The target was a GAF domain-containing protein from Burkholderiales, possibly a single domain of it: MNTQKLDQLRAILRESGIDEGLKFLNELTDHRYTAVYRLHDSVLKNLALYDKAGEVKPEYLAEVPLDVSFCQFVLRDGKFLTSDSARDERLDGHPYKGVMMAYHGVPVSDQRGQLVGTLCHFDLVERNLSDDNYQLLQQAGVVLRDFLATD

The starting binder was a nanobody (VHH) of 126 residues: QVQLQESGGGLVMTGGSLRLSCAVSGRTSDIANLAWFRQAPGKEREFVSGMFWPVGKTYSADSVKDRFTISRDKTKNTVYLQMNSLKPEDTAVYYCAATKKMTPSLPLKPEEIDYWGQGTQVTVSS

Backbone model:
Amino acid sequence: MNTQKLDQLRAILRESGIDEGLKFLNELTDHRYTAVYRLHDSVLKNLALYDKAGEVKPEYLAEVPLDVSFCQFVLRDGKFLTSDSARDERLDGHPYKGVMMAYHGVPVSDQRGQLVGTLCHFDLVERNLSDDNYQLLQQAGVVLRDFLATD
Amino acid sequence: QVQLQESGGGLVMTGGSLRLSCAVSGRTSDIANLAWFRQAPGKEREFVSGMFWPVGKTYSADSVKDRFTISRDKTKNTVYLQMNSLKPEDTAVYYCAATKKMTPSLPLKPEEIDYWGQGTQVTVSS
């Protein structure tokens, strides 16, 4: 099941690159965005972003300080999944609770196994992610290791 | 770049109301937060009320949250501050302000602001 989708993702990444890979993953979900971020000097820098709405990427999605990102919890805890941040008590006191409404994120490692970033689906409205699509995202995070060495 | 122009300030009696406007132009799609600050004589600029621009979620300083309301007109790229039940301590220059990046704290701090308007004077007399 996910084995077929994962094989298709590998082929897309090899033949068409990371942007088409993110589009493939995103189109399996209702989330507006699918993105890869890399941590550098306490800032998450966007390596690639697919926007279902097709709009120009705003600066606030291109670079996100670590301490206002939900990615910080992915890097700390190995995942962060919220379908409705406005009602997520883990985010009490967080400046963007109820603003970044849905976030489903997994870690990305480099070739040496070091955590270097995140792969996520997110949206400014409430969204759910199925268990199957979460598992696919997690597996995609491992696959992307081989494709992030291109700067 | 983003340009911000305030209007609507003036003299008002204690208990009165006033509505400020901020016209927003330029690369408005890059705005993360849009906010009002104020600066009373001899004081630092302080946060009043703000909005995360992409979704319109609002937030206000505790001192004004029951009296001041931030809103927007999506078709005009204009943000408003409705000020009700005005008090003499509300006397200040009011500034429209914007950020391009998500900021580490709310309420917003003056040092986090990327664009400032020119300011509009509000004077509340006894």

The site on the target comprised helical residues E59, Y60, L61 and V68, strand residues V64 and P65, and loop residues V56 to P58, P95 to M100, and L124. All three of the nanobody's complementarity-determining regions (CDRs) faced it. Numbering is sequential along each chain and follows no antibody scheme.

Every structure and effect described here was predicted by computation, and none was tested by experiment. Each variant carried one replacement in the binder and was compared with the parent, the best design up to that point.

## Variant 1: F52→L

The predicted effect of F52→L on binding was negative. In CDR2, F52 had rested against the target's Y60, Y96 and V99. With leucine, the complex could not be modelled reliably, so its new contacts were unknown. The smaller side chain may have been a poor substitute for a flat ring among the target's tyrosines.

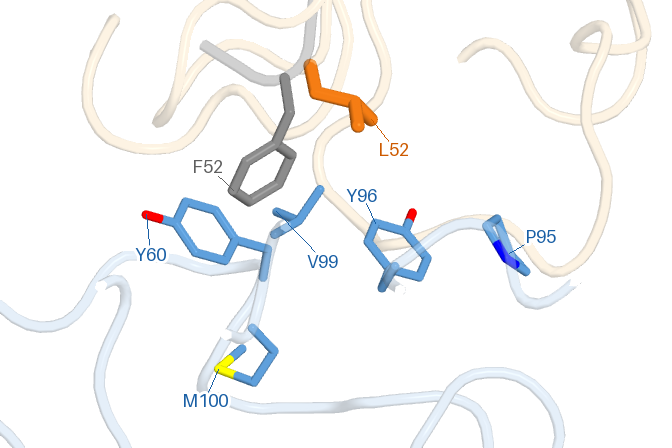
F52→L near target Y60, P95, Y96, V99 and M100, with the old side chain gray, the new one orange and target residues blue. Each close-up shows one of several predicted models, with close polar atoms joined by dashes; the text goes by what most predictions agree on, which may be fewer bonds.

## Variant 2: S105→G

There was reason to expect weaker binding from S105→G. This CDR3 serine had made no persistent contact with the target, and glycine only grazed the target's P95. The contacts did not explain the decline, although glycine may have made the loop more flexible and costlier to order.

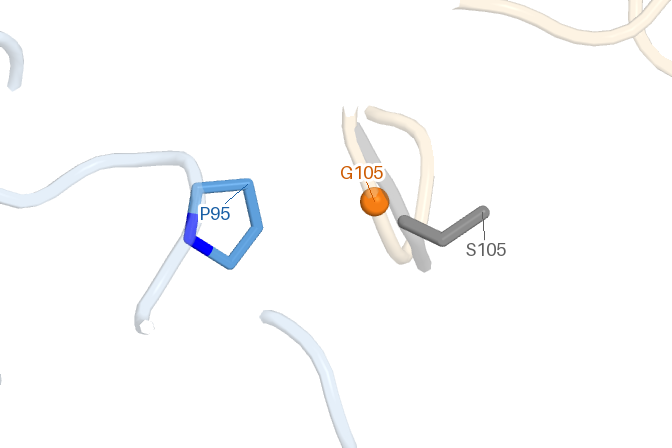
S105→G near target P95.

## Variant 3: D30→K

Much weaker binding was computed for D30→K. In CDR1, D30 had formed a hydrogen bond with the backbone of the target's E59, whereas the lysine variant gave no dependable binding geometry. Lysine is longer, carries the opposite charge and cannot accept a hydrogen bond through its side chain, any of which could have disturbed this attachment.

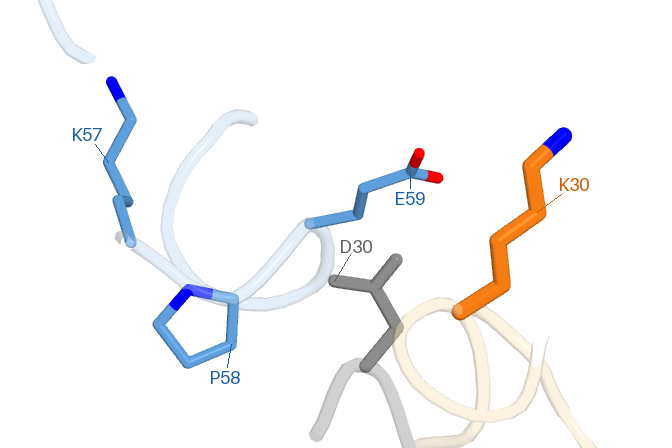
D30→K near target K57, P58 and E59.

## Variant 4: P54→F

The P54→F variant was predicted to associate with the target about as readily as the parent. The CDR2 proline had lain against the target's Y60. Phenylalanine kept that contact and also reached V99, M100 and L124, while the binder's K57 lost touch with V99. The wider hydrophobic contact brought no net benefit, and proline was retained.

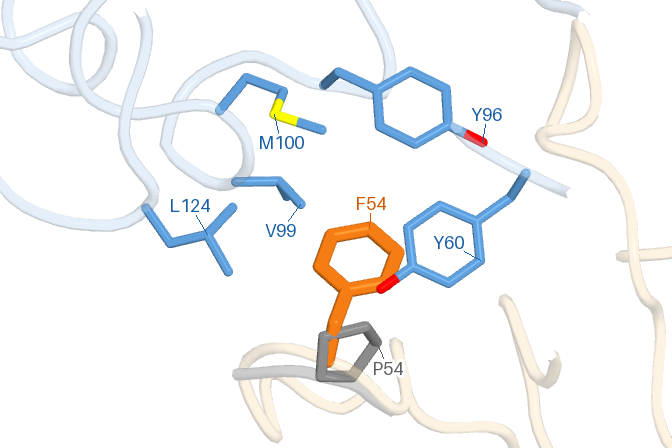
P54→F near target Y60, Y96, V99, M100 and L124.

## Variant 5: L106→I

In the model, L106→I left binding essentially as it was. Both side chains at this CDR3 position sat against the target's P95. The two isomers are similarly hydrophobic, and the proline ring apparently accommodated either branching pattern. Leucine stayed.

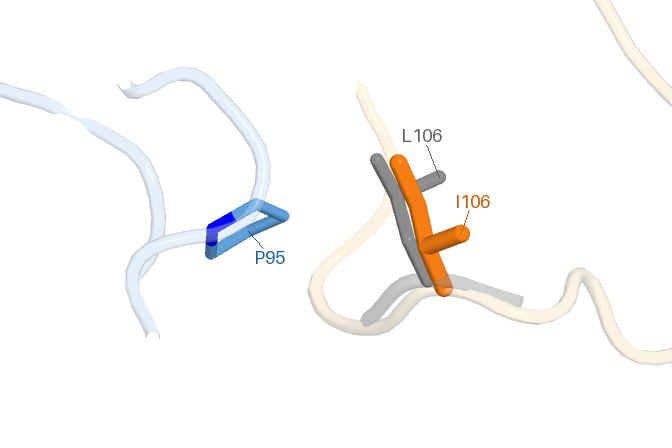
L106→I near target P95.

## Variant 6: K101→N

As a result of K101→N, predicted affinity fell sharply. K101, in CDR3, had formed a salt bridge with the target's E63, which a short, neutral asparagine could not reproduce. However, the variant's placement on the target was too uncertain to show whether this or a wider disturbance of the loop was responsible.

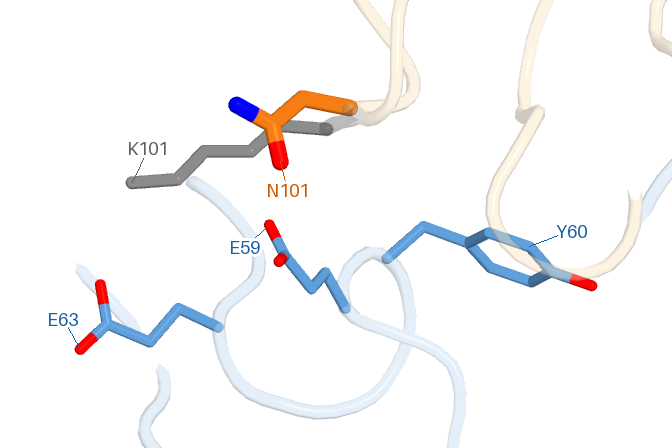
K101→N near target E59, Y60 and E63.

## Variant 7: I31→Y

The computed effect of I31→Y on binding was strongly negative. The CDR1 isoleucine had only brushed the target's Y60, and no trustworthy arrangement emerged with tyrosine. So light a contact could hardly account for the result. Perhaps isoleucine supported the shape of CDR1 in a way that the bulkier ring could not.

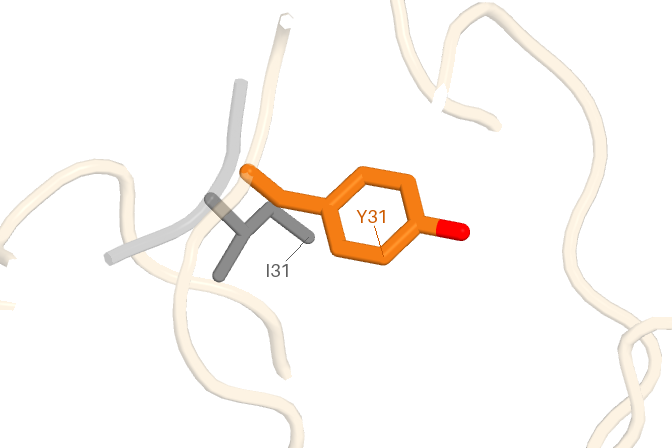
I31→Y, with no target residue close enough to be drawn.

## Variant 8: A32→M

Modelling gave reason to expect much stronger binding from A32→M. Alanine at this CDR1 position had touched only the target's Y60, while methionine reached both Y60 and Y96. Its long, flexible, nonpolar side chain probably filled space beside the rings that a methyl group had left empty. The binder's M102 also gained contact with the target's V64.

Meanwhile, the binder's K57 lost its contact with V99, and K101 lost its salt bridge with E63. That bridge was evidently dispensable here, which cautioned against attributing the K101→N result to it alone. This variant became the parent.

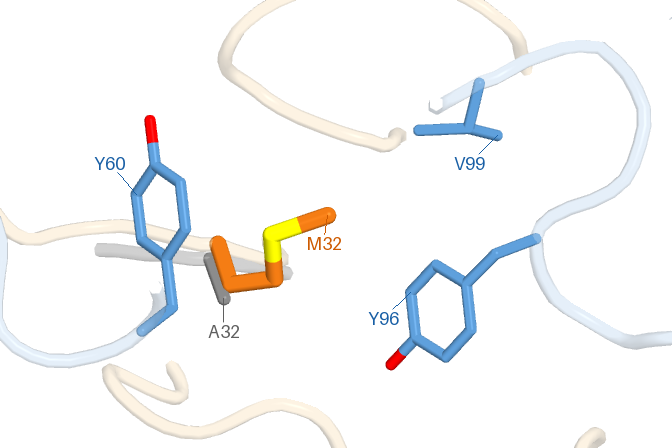
A32→M near target Y60, Y96 and V99.

## Variant 9: T103→V

Binding was computed to be about unaltered by T103→V. This CDR3 residue hydrogen-bonded to the target's Y96 through its own backbone, and valine preserved the bond, although the binder's M102 lost contact with the target's M100. Valine resembles threonine in shape but lacks the hydroxyl, which therefore seemed to contribute little. Threonine was kept.

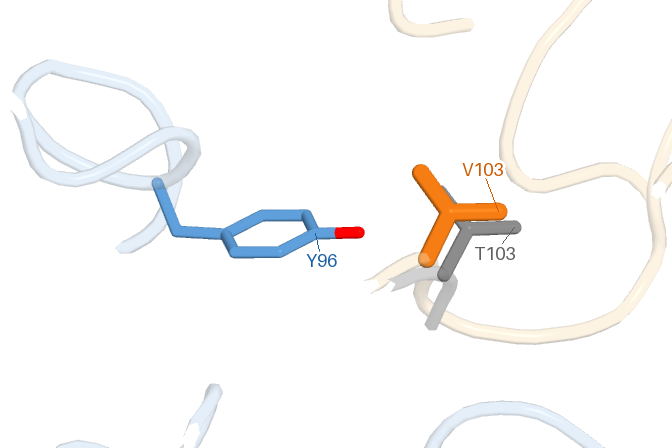
T103→V near target Y96.

## Variant 10: T103→Y

The T103→Y variant was predicted to associate less readily than the parent. The backbone hydrogen bond to the target's Y96 again survived, and the binder's P104 gained contact with the target's V68, but D30 lost its hydrogen bond to the target's E59 backbone. Since valine had been tolerated, the large ring may have shifted the binder at the expense of that CDR1 attachment.

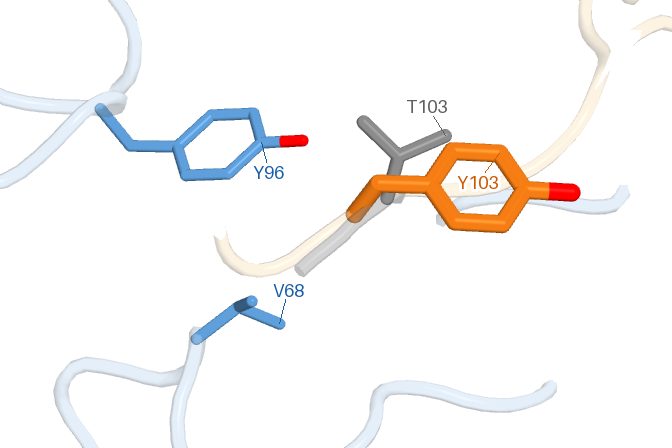
T103→Y near target V68 and Y96.

## Variant 11: K57→G

What K57→G did to modelled binding was weaken it. The binder's K57, in CDR2, had hydrogen-bonded to the backbone of the target's K97, whereas glycine made no lasting contact. A long side chain ending in an amino group is well suited to reaching a backbone carbonyl, and losing that link was a plausible cause.

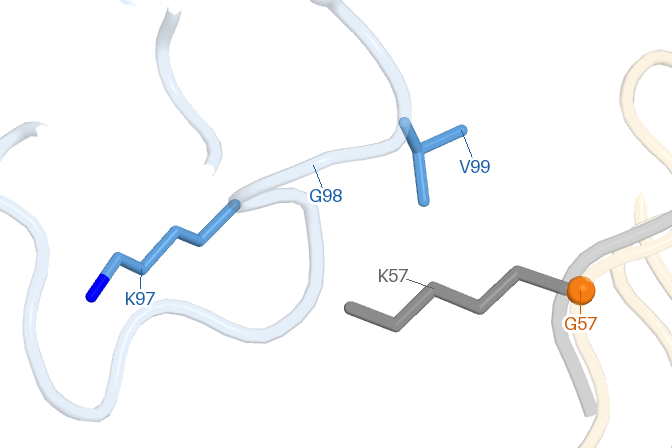
Binder K57→G near target K97, G98 and V99.

## Variant 12: N33→R

With N33→R, predicted affinity increased. This CDR1 asparagine had hydrogen-bonded to the target's Y96 in the starting design, but in the current parent it made only glancing contact. Arginine touched Y96 just as lightly, so the contacts left the gain unexplained. The variant, carrying M32 and R33, became the parent.

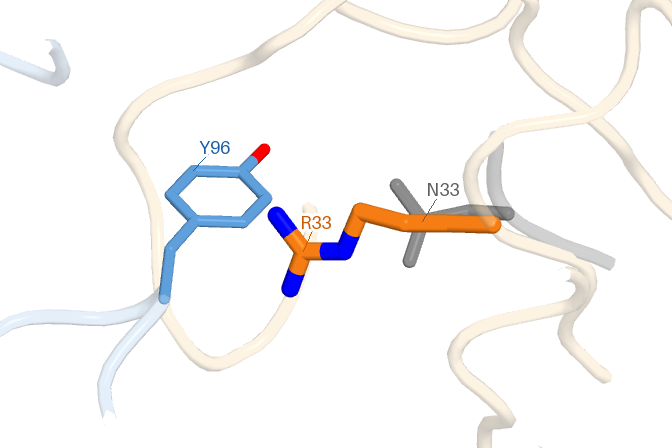
N33→R near target Y96.

## Variant 13: P54→L

The expected effect of P54→L on binding was negative. Leucine kept proline's contact with the target's Y60 and added L124. Like phenylalanine in an earlier parent, it touched more of the target without predicted benefit. Proline's restraint of the CDR2 backbone may have been useful, with the broader contact of phenylalanine compensating for its loss better than leucine could.

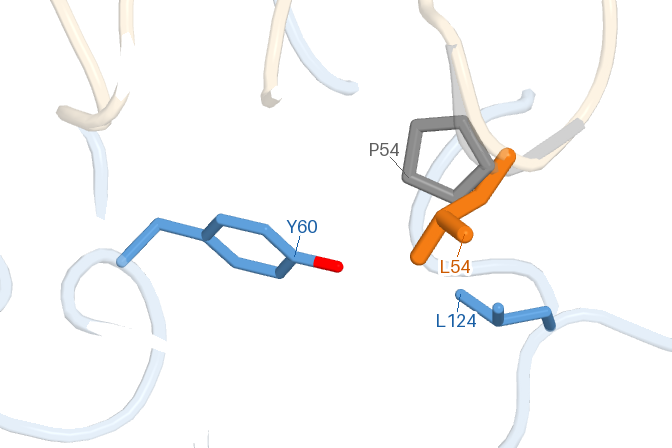
P54→L near target Y60 and L124.

## Variant 14: K100→R

There was reason to expect neither stronger nor weaker binding from K100→R. In CDR3, K100 had lain along the target's E59, formed a salt bridge with it, and shared a backbone-to-backbone hydrogen bond with Y60. Arginine, also long and positively charged, reproduced these interactions. The parent was unchanged.

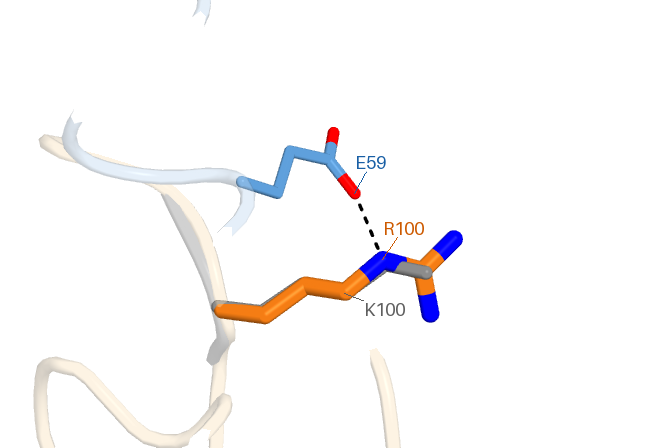
K100→R near target E59.

## Variant 15: K100→I

Tighter binding was computed for K100→I. Isoleucine gave up the salt bridge but still lay against the target's E59 and kept the backbone hydrogen bond with Y60. Elsewhere, the binder's D30 settled against E59, and R33 formed a hydrogen bond with the target's Y96.

Because lysine and arginine had fared alike and an uncharged residue surpassed them, the salt bridge seemed to be worth little, as is common for pairs exposed to water. The compact, branched side chain may have let CDR1 sit more snugly. This variant became the parent.

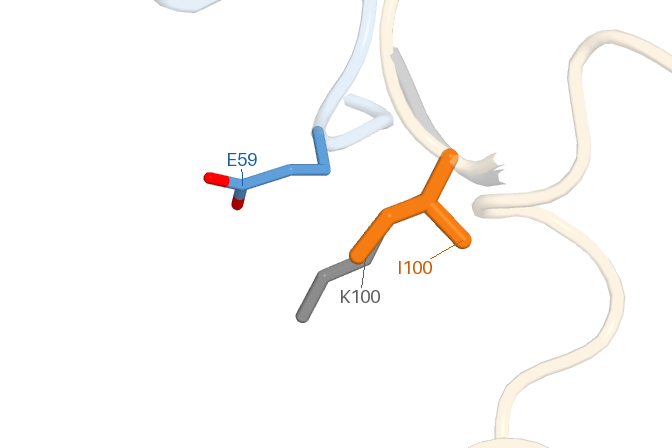
K100→I near target E59.

## Variant 16: P104→G

The P104→G variant was predicted to associate about as readily as the parent. The CDR3 proline had rested on the target's V68, while glycine barely reached V68 and P95. The proline's contact thus appeared to contribute little, but removing it offered no advantage, and it was retained.

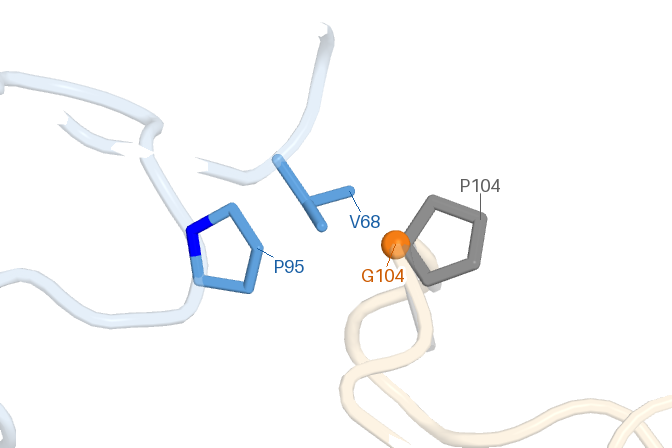
P104→G near target V68 and P95.

## The final design and the target's preferences

The best design was variant 15, which combined A32→M, N33→R and K100→I. It was predicted to bind far better than the starting nanobody, and its interface was modelled with confidence.

Its sequence was: QVQLQESGGGLVMTGGSLRLSCAVSGRTSDIMRLAWFRQAPGKEREFVSGMFWPVGKTYSADSVKDRFTISRDKTKNTVYLQMNSLKPEDTAVYYCAATIKMTPSLPLKPEEIDYWGQGTQVTVSS

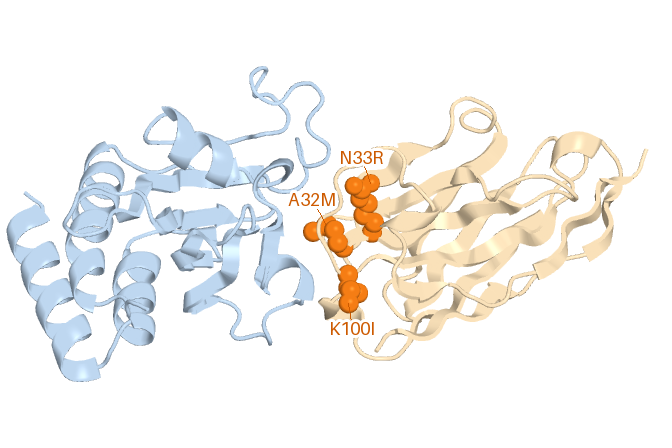
The whole final complex, with the target pale blue, the binder pale orange and the side chains that differ from the start shown as orange spheres.

The predictions favored nonpolar coverage of the target's Y60 and Y96. Methionine at binder position 32 reached both and gave the largest gain, and phenylalanine was preferred to leucine at 52, against Y96 and V99. The binder's M102, never varied, spanned Y60, V64, Y96 and M100. Around this center, P54 met Y60, V55 met V99 and L124, and either leucine or isoleucine at 106 served against P95.

Hydrogen bonds complemented this core. The predictions favored aspartate at binder position 30 for the target's E59 backbone, lysine at 57 for the K97 backbone, and arginine at 33 beside Y96. Positions 100 and 103 bonded through their own backbones and suited compact, branched side chains: isoleucine at 100, and threonine or valine at 103.

The models disfavored lysine at binder position 30, tyrosine at 31 or 103, leucine at 52 or 54, glycine at 57 or 105, and asparagine at 101. Neither a larger contact area nor a salt bridge guaranteed tighter predicted binding. The favored design filled the space beside the target's tyrosines while keeping the hydrogen bonds to its backbone.